Researcher: The target is Mediator of RNA polymerase II transcription subunit 21 from Kalmanozyma brasiliensis, possibly just one domain: MQITTQGLIECGHRLRAIQTELAHSNAPQLAPLVDAIQNRENTVLRKVVERDQLRKTTLKPEDGQVERDEDEARERIKALDEEVKLVRTEIAELMQEVYAESVELQLAEG

The starting nanobody, numbered sequentially along its chain, is: EVQLVESGGGLVQAGGSLRLSCVASGIIVSRHILAWYRQPPGNERDWVATIVKRRGYYADSVKGRFTVSRDNAKNTLYLQMNSLEPEDTATYYCWDAKSQIWGQGTLVTVSS

Co-folded model of the target and the binder:
């Protein structure tokens, strides 16, 4: 189940990256948005990987584990989840700007 | 015609600050998607920051140190660069996506 969740996240990022690179190649007026989106996607991936590593460590505690260490890991996981949500919101906003600019490009082609 | 003119570059010690300006003519800065790119010596152009409406988006390497903003009265885009590092050495360009116009660039050199 954890591997499946990680795999779905990574597949979504790869598909979006492919779509972003195609837009960059075909509509260079979108390049600043595409560059920002690619950067934000990479940030999500890095944070998700860190979060998943912490979850693996927390799920198999050793005997005599200090409860404070578990609490610190849980707090970091929570912070990473919030950070990912914020970055995904930024990606969604940037994608709306991509769509708006794409409409303007179609009208200019008239 | 659209013109973008960058200025404010120079030599600065690591840890220092610079503010770059991009003065625009032929466009209304507040109505365009503008971005800063940089080209380190002998390397390809890298994305630095994009401003969309009132929000700035930043490459991870500069986030927290650089701030993009604009002054609508002066029709000018700014890049405030703090805590500069030698790796920030590059020619900095502003770019208007709609017109596909680059400025001529301004050189920033950060010495260690």
């Amino acid at each position: 189940m954890q591997i499946t969740t990680q795999g779905l996240i990574e597949c979504g990022h790869r598909l979006r990256a492919i779509q972003t690179e195609l837009a960059h190649s075909n509509a260079p007026q979108l390049a600043p948005l595409v560059d920002a989106i690619q950067n934000r996607e990479n940030t999500v991936l890095r944070k998700v990987v860190e979060r998943d590593q912490l979850r693996k460590t927390t799920l198999k505690p050793e005997d005599g584990q200090v409860e404070r260490d578990e609490d610190e890991a849980r707090e970091r996981i929570k912070a990473l989840d919030e950070e990912v949500k914020l970055v995904r919101t930024e990606i969604a906003e940037l994608m709306q700007e991509v769509y708006a600019e794409s409409v303007e490009l179609q009208l200019a082609e008239g | 015609e659209v013109q973008l003119v960058e200025s404010g570059g120079g030599l600065v010690q690591a840890g220092g600050s610079l503010r770059l300006s991009c003065v625009a003519s032929g466009i209304i800065v507040s109505r365009h998607i503008l971005a800063w790119y940089r080209q380190p010596p002998g390397n390809e152009r890298d994305w630095v920051a994009t401003i969309v409406k009132r929000r700035g988006y930043y490459a991870d390497s500069v986030k927290g140190r650089f701030t993009v903003s604009r002054d609508n009265a002066k029709n000018t885009l700014y890049l405030q660069m703090n805590s500069l590092e030698p790796e920030d050495t590059a020619t900095y360009y502003c770019w208007d996506a709609k017109s596909q116009i680059w400025g001529q660039g301004t050189l920033v050199t950060v010495s260690s």

Where does it sit?

Modeller: On a helical surface that includes the target's Gln29, Pro32 and Leu33 and an acidic stretch from Glu90 to Glu104. Binder residues from every CDR surround Pro32, CDR2 also faces the glutamates, and framework Tyr37 and Trp47 lie against target Asp35. All structures and binding effects here are predictions from a model, not experimental results.

Researcher: What does T50M/K98Y do? In CDR2, Thr50 rests on target Pro32 and hydrogen-bonds to its backbone; in CDR3, Lys98 forms a salt bridge with target Glu104.

Modeller: It is expected to reduce affinity sharply, and no reliable pose emerges. Methionine has no hydroxyl and tyrosine no positive charge, so either loss could matter.

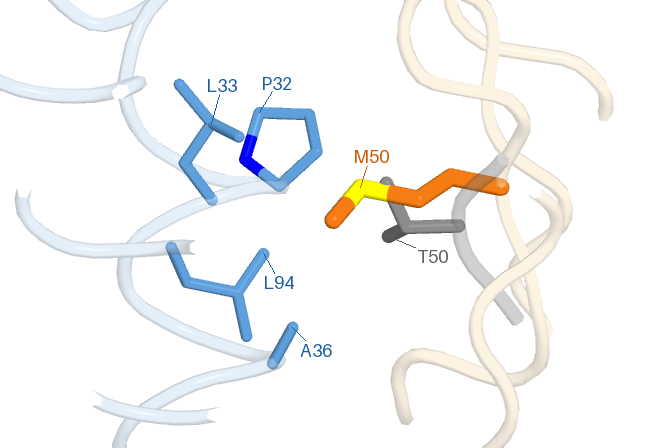
T50M near target Pro32, Leu33, Ala36 and Leu94, with the old side chain gray, the new one orange and target residues blue. Dashes in these pictures mark polar contacts in a single prediction; the text counts only contacts that most of the models share.

Researcher: And A35V/A97Y, again from the start? Ala35 in CDR1 touches target Pro32, and Ala97 in CDR3 touches Gln29 and Pro32.

Modeller: By the score it is far inferior, with no dependable placement. Both swaps add bulk beside the proline, where room may be scarce.

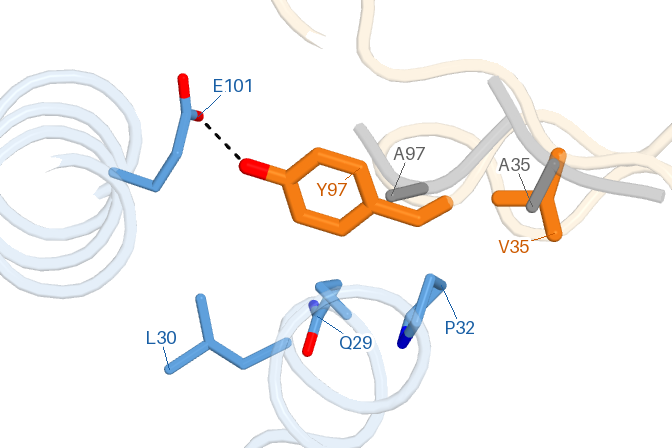
A97Y and A35V with target Gln29, Leu30, Pro32 and Glu101.

Researcher: In R55D/W95F, CDR2's Arg55 starts out paired with target Glu93, and CDR3's Trp95 lies against Pro32. What happens?

Modeller: Affinity is expected to fall steeply, and the pose is uncertain. Aspartate could be repelled by the glutamate, while the smaller phenylalanine may cover the proline less well.

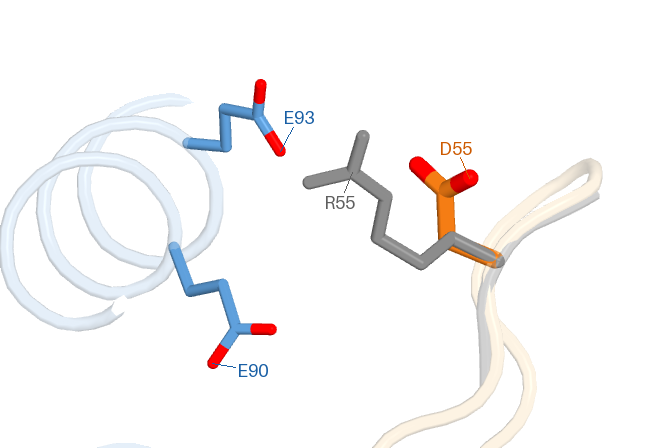
R55D, overlaid on the earlier pose, with target Glu90 and Glu93.

Researcher: What about R54S/A97N? Arg54 in CDR2 has no lasting target contact, and Ala97 sits against target Gln29 and Pro32.

Modeller: This variant is expected to enhance affinity and becomes the running best. Ser54 makes no lasting contact either. Asn97 keeps the alanine's packing and adds hydrogen bonds to target Glu101 and the Gln29 backbone. A compact amide plausibly suits that polar spot, though its effect is not separated from the serine's.

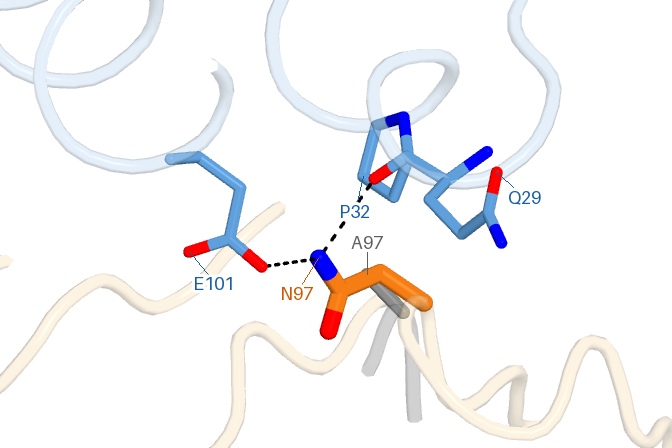
A97N with target Gln29, Pro32 and Glu101.

Researcher: On that background, how does R55E/A59D fare? Arg55 now bridges to target Glu90 and Glu93, while Ala59 in CDR2 just grazes Asn39.

Modeller: It is much inferior by the score and cannot be placed reliably. Extra negative charge probably sits badly near the target's glutamates.

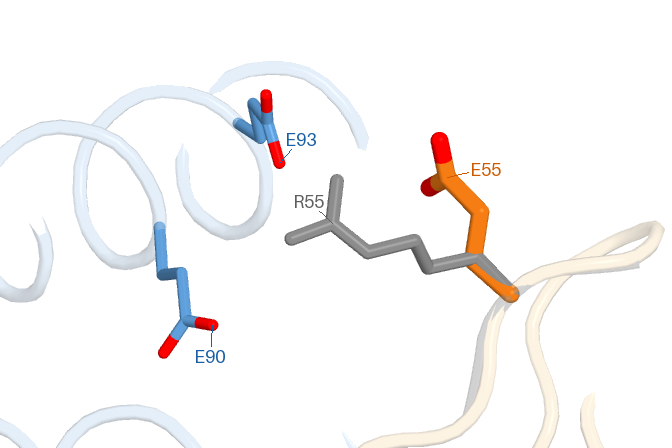
R55E, overlaid on the earlier pose, with target Glu90 and Glu93.

Researcher: Take I33V/T50Q. Ile33 in CDR1 contacts target Pro32, Leu33 and Glu101, and Thr50 holds the Pro32 backbone.

Modeller: A large drop in affinity is expected, with no trustworthy pose. Valine offers less packing surface, and glutamine may be too long to reproduce threonine's hydrogen bond.

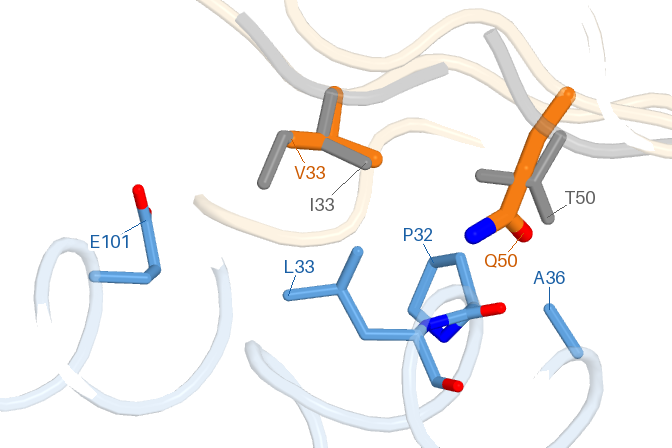
T50Q and I33V, overlaid on the earlier pose, with target Pro32, Leu33, Ala36 and Glu101.

Researcher: What of R55A/Y57R? Arg55 pairs with target Glu90 and Glu93. Tyr57, also in CDR2, lies on Glu90 and Leu94 and hydrogen-bonds to Glu93.

Modeller: The score rates it far inferior, and its position is unresolved. Moving the positive charge to 57 sacrifices an aromatic ring, which may suit the target's leucine better.

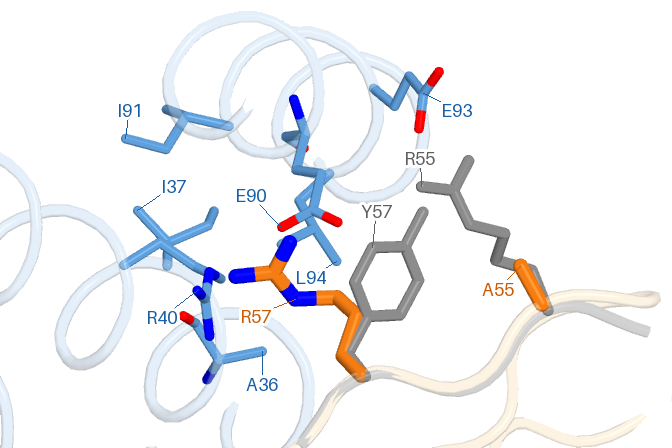
Y57R and R55A, overlaid on the earlier pose, with target residues including Glu90, Glu93 and Leu94.

Researcher: How about A35V/K53H? Ala35 now only brushes target Pro32, and Lys53 in CDR2 forms a salt bridge with Glu97.

Modeller: It is expected to reduce affinity greatly, and no convincing complex forms. Histidine is shorter than lysine and mostly neutral. Valine at 35 also appeared in an earlier poor variant, so either swap could be responsible.

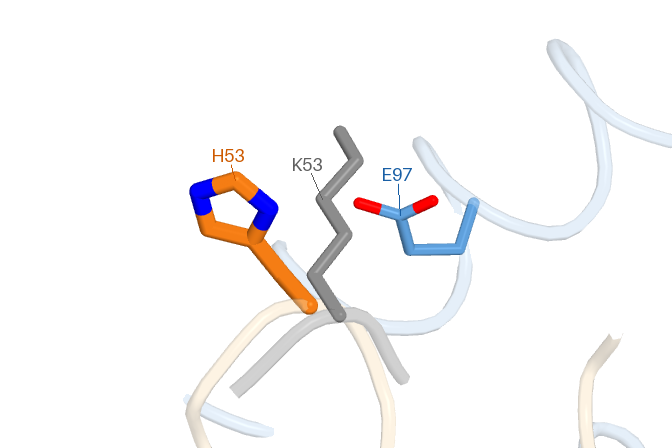
K53H, overlaid on the earlier pose, with target Glu97.

Researcher: Consider Y57V/N97H. Tyr57 contacts target Glu90, Glu93 and Leu94; Asn97 rests on Pro32 and hydrogen-bonds to Gln29 and Glu101.

Modeller: That pair is heavily inferior by the score, without a settled pose. Valine may not reach the tyrosine's partners, and histidine's ring may not fit where the amide does.

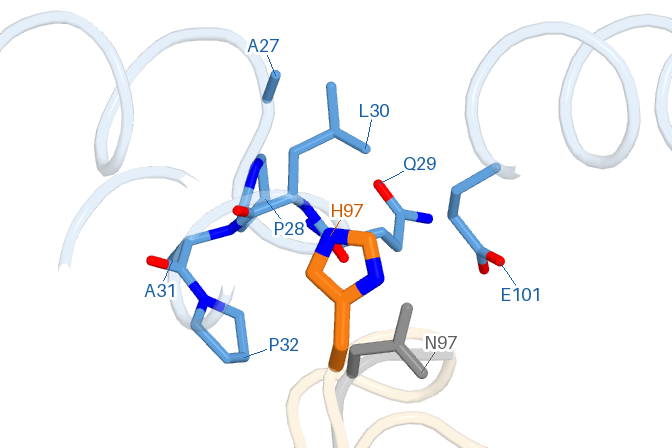
N97H, overlaid on the earlier pose, with target Ala27 through Pro32 and Glu101.

Researcher: And Y57F/K98R? Tyr57 lies on target Glu90 and Leu94 with a hydrogen bond to Glu93, and Lys98 pairs with Glu104.

Modeller: Superior by the score, it becomes the running best. Phe57 loses the hydrogen bond but packs against target Glu90, Glu93 and Leu94, suggesting that the hydroxyl is dispensable. Arg98 pairs with target Glu101 instead of Glu104, perhaps helped by its broad charged tip. Neither swap can be credited alone.

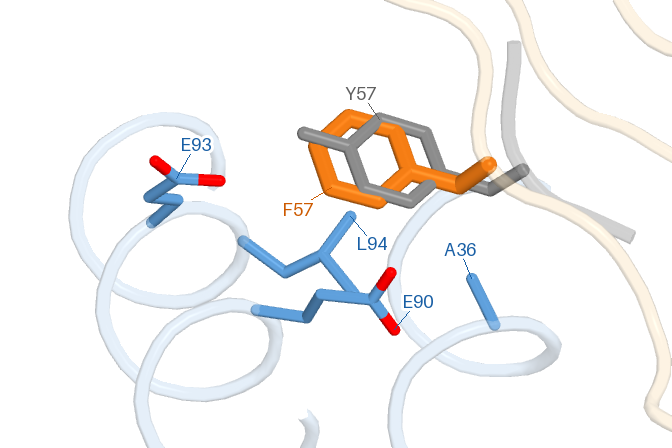
Y57F with target Ala36, Glu90, Glu93 and Leu94.

Researcher: From there, what does F57M/N97Y do? Phe57 covers target Glu90, Glu93 and Leu94, and Asn97 links Gln29 with Glu101.

Modeller: Expected affinity drops a long way, and the placement is unreliable. Flexible methionine lacks the flat ring, and tyrosine may crowd the area around target Pro32.

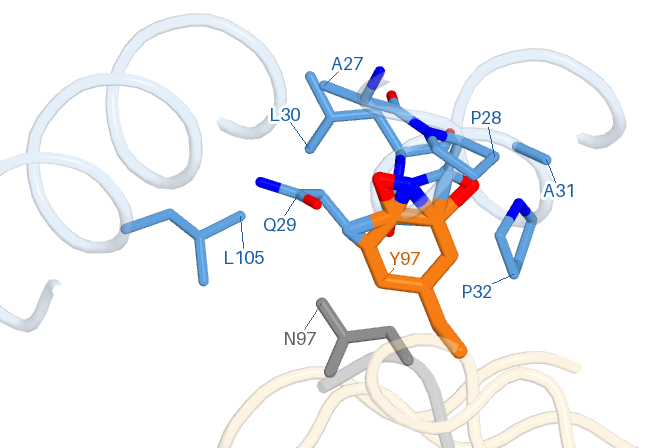
N97Y with target Ala27 through Pro32 and Leu105.

Researcher: What about R55G/F57Y? Arg55 has its salt bridges to target Glu90 and Glu93, and Phe57 touches those residues and Leu94.

Modeller: It is about level by the score, so the running best stays. Gly55 has no steady contact, Tyr57 lies on target Arg40 and Leu94, and the backbone of binder Arg98 gains a hydrogen bond to target Gln29. The Arg55 bridges therefore look dispensable here. The new contacts may compensate, or glycine may let the loop adjust.

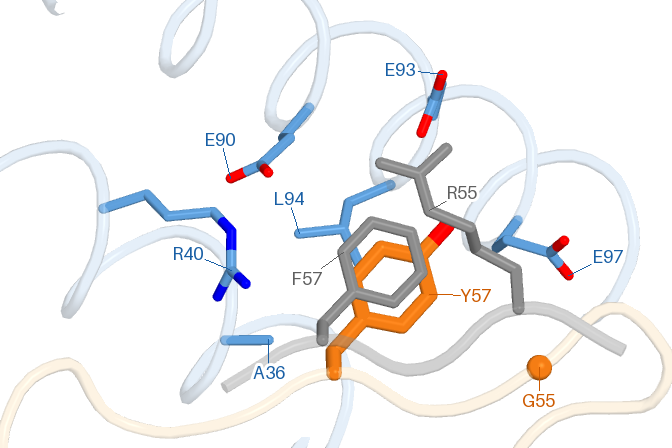
F57Y and R55G with target residues including Arg40, Glu90, Glu93 and Leu94.

Researcher: Take N97L/R98K. Asn97 hydrogen-bonds to target Gln29 and Glu101 while touching Pro32, and Arg98 pairs with Glu101.

Modeller: This is expected to reduce affinity substantially. Leu97 touches target Gln29, Leu30, Leu33 and Glu101 but loses the hydrogen bonds and Pro32, and Lys98 returns to Glu104. Binder Ile33, Tyr37 and Phe57 lose their packing on target Pro32, Asp35 and Glu93, respectively, which suggests the whole nanobody shifts.

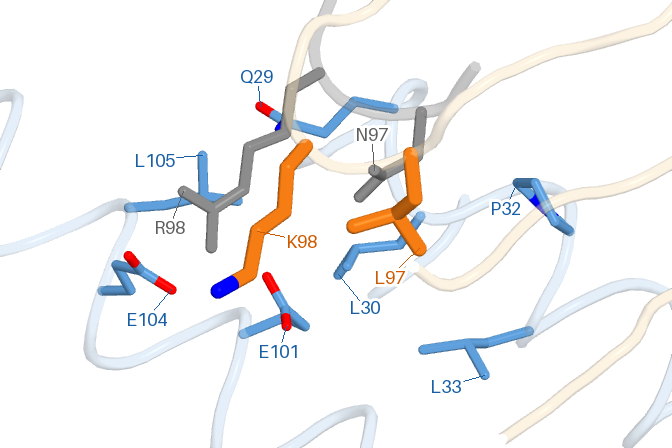
N97L and R98K with target residues including Gln29, Pro32, Glu101 and Glu104.

Researcher: And F57Y/N97L, keeping Arg98? Phe57 lies on target Glu90, Glu93 and Leu94, and Asn97 contacts Gln29, Pro32 and Glu101.

Modeller: It is far inferior by the score. Tyr57 touches target Ala36, Arg40, Glu90 and Leu94, and Leu97 again trades hydrogen bonds for packing. Binder Ile33 comes away from target Pro32 and Glu101, and binder Tyr37 stops packing on Asp35. Since tyrosine at 57 is tolerated elsewhere, leucine is the likelier cause.

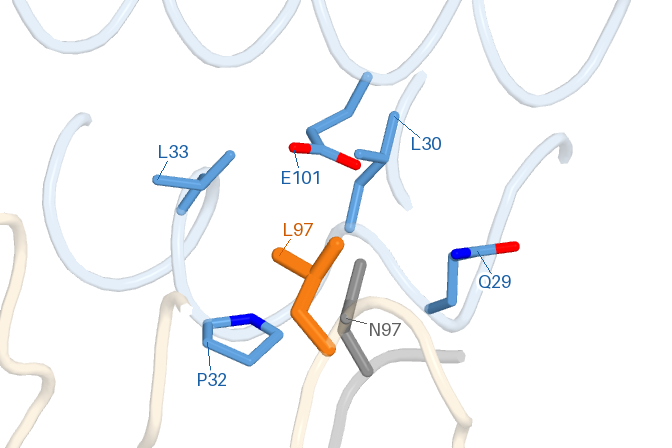
N97L with target Gln29, Leu30, Pro32, Leu33 and Glu101.

Researcher: How does R55L/N97L fare? Arg55 pairs with target Glu90 and Glu93, and Asn97 bonds to Gln29 and Glu101.

Modeller: A severe loss of affinity is expected, with no credible pose. Both swaps put hydrocarbon opposite charged partners, though position 97 might account for the loss by itself.

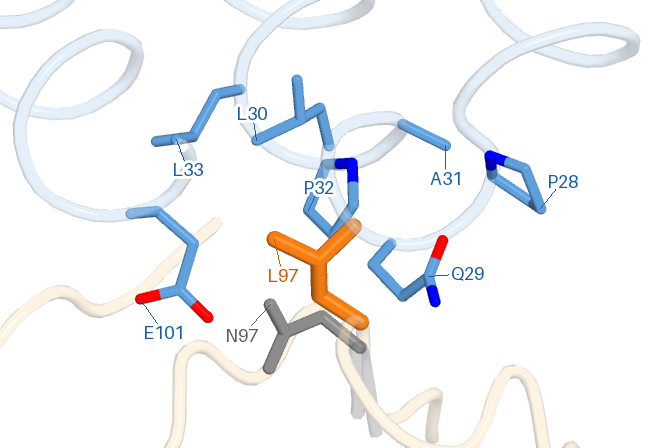
N97L, overlaid on the earlier pose, with target Pro28 through Leu33 and Glu101.

Researcher: What about V52L/Y58D in CDR2? Val52 rests on target Glu97, and Tyr58 lightly touches Asn39 and Arg40.

Modeller: Expected affinity is essentially unchanged, and the running best stands. Leu52 keeps target Glu97 and reaches Leu33, while the Asp58 backbone hydrogen-bonds to target Arg40, which Phe57 now touches too. Binder Lys63 loses both its unfavorable closeness to target Arg40 and its salt bridge with Glu90. Gains and losses may simply cancel.

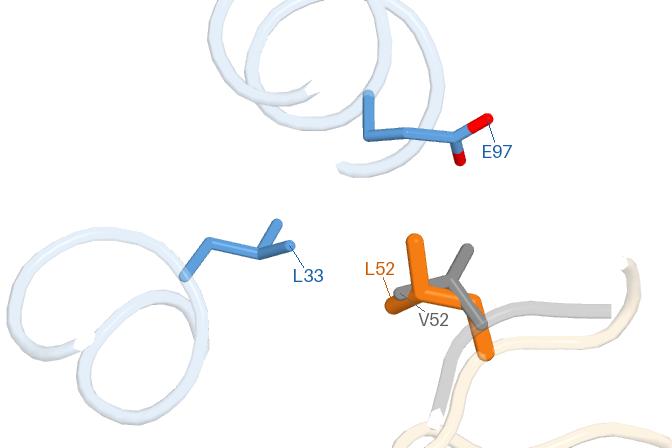
V52L with target Leu33 and Glu97.

Researcher: Consider T50D/K53M. Thr50 packs on target Pro32 and bonds to its backbone, and Lys53 pairs with Glu97.

Modeller: By the score it is greatly inferior, and the pose is undetermined. Aspartate normally cannot donate a hydrogen bond as threonine does, and methionine cannot form a salt bridge. Either could explain it.

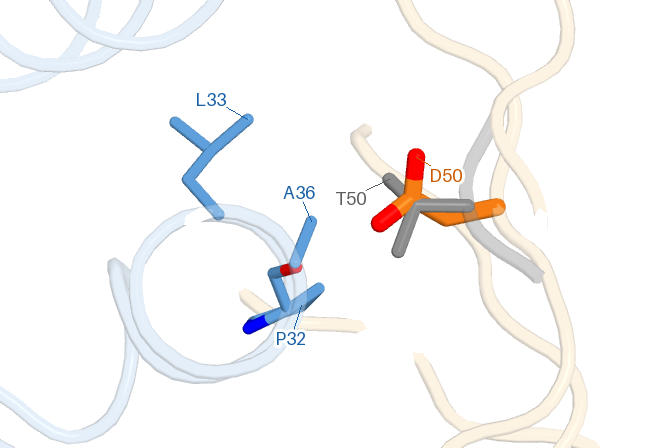
T50D, overlaid on the earlier pose, with target Pro32, Leu33 and Ala36.

Researcher: And V52Y/N97L? Val52 touches target Glu97, and Asn97 contacts Gln29, Pro32 and Glu101.

Modeller: It is expected to reduce affinity markedly and yields no reliable placement. Leucine at 97 keeps accompanying poor results, so this says little about tyrosine at 52.

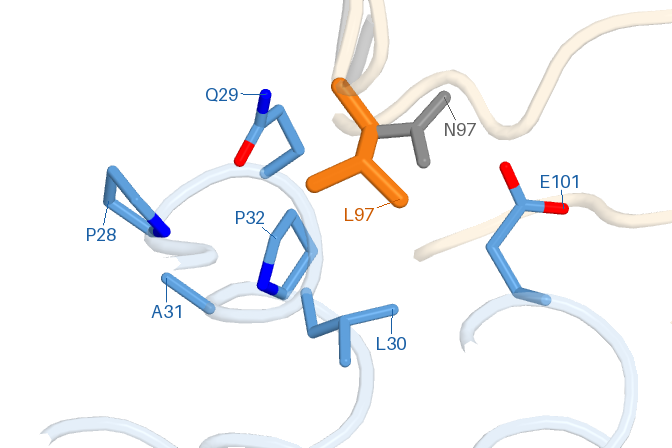
N97L with target Pro28 through Pro32 and Glu101.

Researcher: What does N97Y/R98K do? Asn97 hydrogen-bonds to target Glu101 and the Gln29 backbone, and Arg98 also engages Glu101.

Modeller: The variant is far inferior by the score. Tyr97 packs on target Gln29, Leu30, Pro32 and Glu101 and keeps a hydrogen bond to Glu101, but not to Gln29. Lys98 has no steady partner. Binder Ile33 and Thr50 lose their packing on target Pro32, and Ile33 also leaves Glu101, so the large ring may be prying its neighbors away.

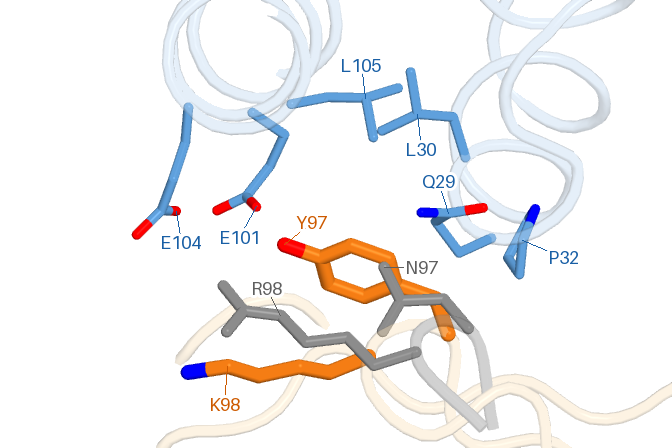
N97Y and R98K with target residues including Gln29, Pro32, Glu101 and Glu104.

Researcher: Which design is best overall?

Modeller: The one carrying R54S/Y57F/A97N/K98R. It is far superior to the start by the score, although its predicted interface is only moderately confident: EVQLVESGGGLVQAGGSLRLSCVASGIIVSRHILAWYRQPPGNERDWVATIVKSRGFYADSVKGRFTVSRDNAKNTLYLQMNSLEPEDTATYYCWDNRSQIWGQGTLVTVSS

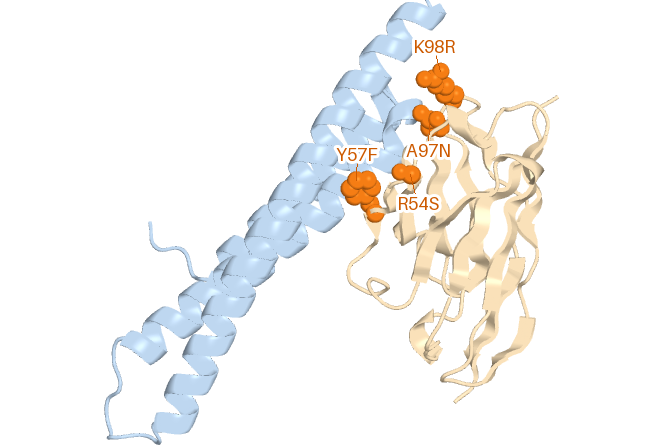
The final complex, with the target pale blue, the binder pale orange and side chains that differ from the start as orange spheres.

Researcher: So what does this target want from a binder?

Modeller: The predictions favor a close fit around target Pro32, supplied by binder Ile33, Ala35, Thr50 and Trp95, with framework Tyr37 and Trp47 against target Asp35. At binder position 97 they favor a compact polar side chain, asparagine, that can hydrogen-bond to target Gln29 and Glu101. At 57 they favor an aromatic ring on target Leu94.

The target's acidic stretch appears to suit positive partners: binder Lys53 for Glu97, Arg98 for Glu101, and Arg55 for Glu90 and Glu93, although glycine at 55 is tolerated alongside Tyr57. Binder positions 52 and 58 allow some variation.

The predictions argue against leucine or rings at 97, added bulk at 35, replacing Thr50 and acidic residues at 55. Because every variant carries a pair of swaps, these preferences for single positions remain inferences.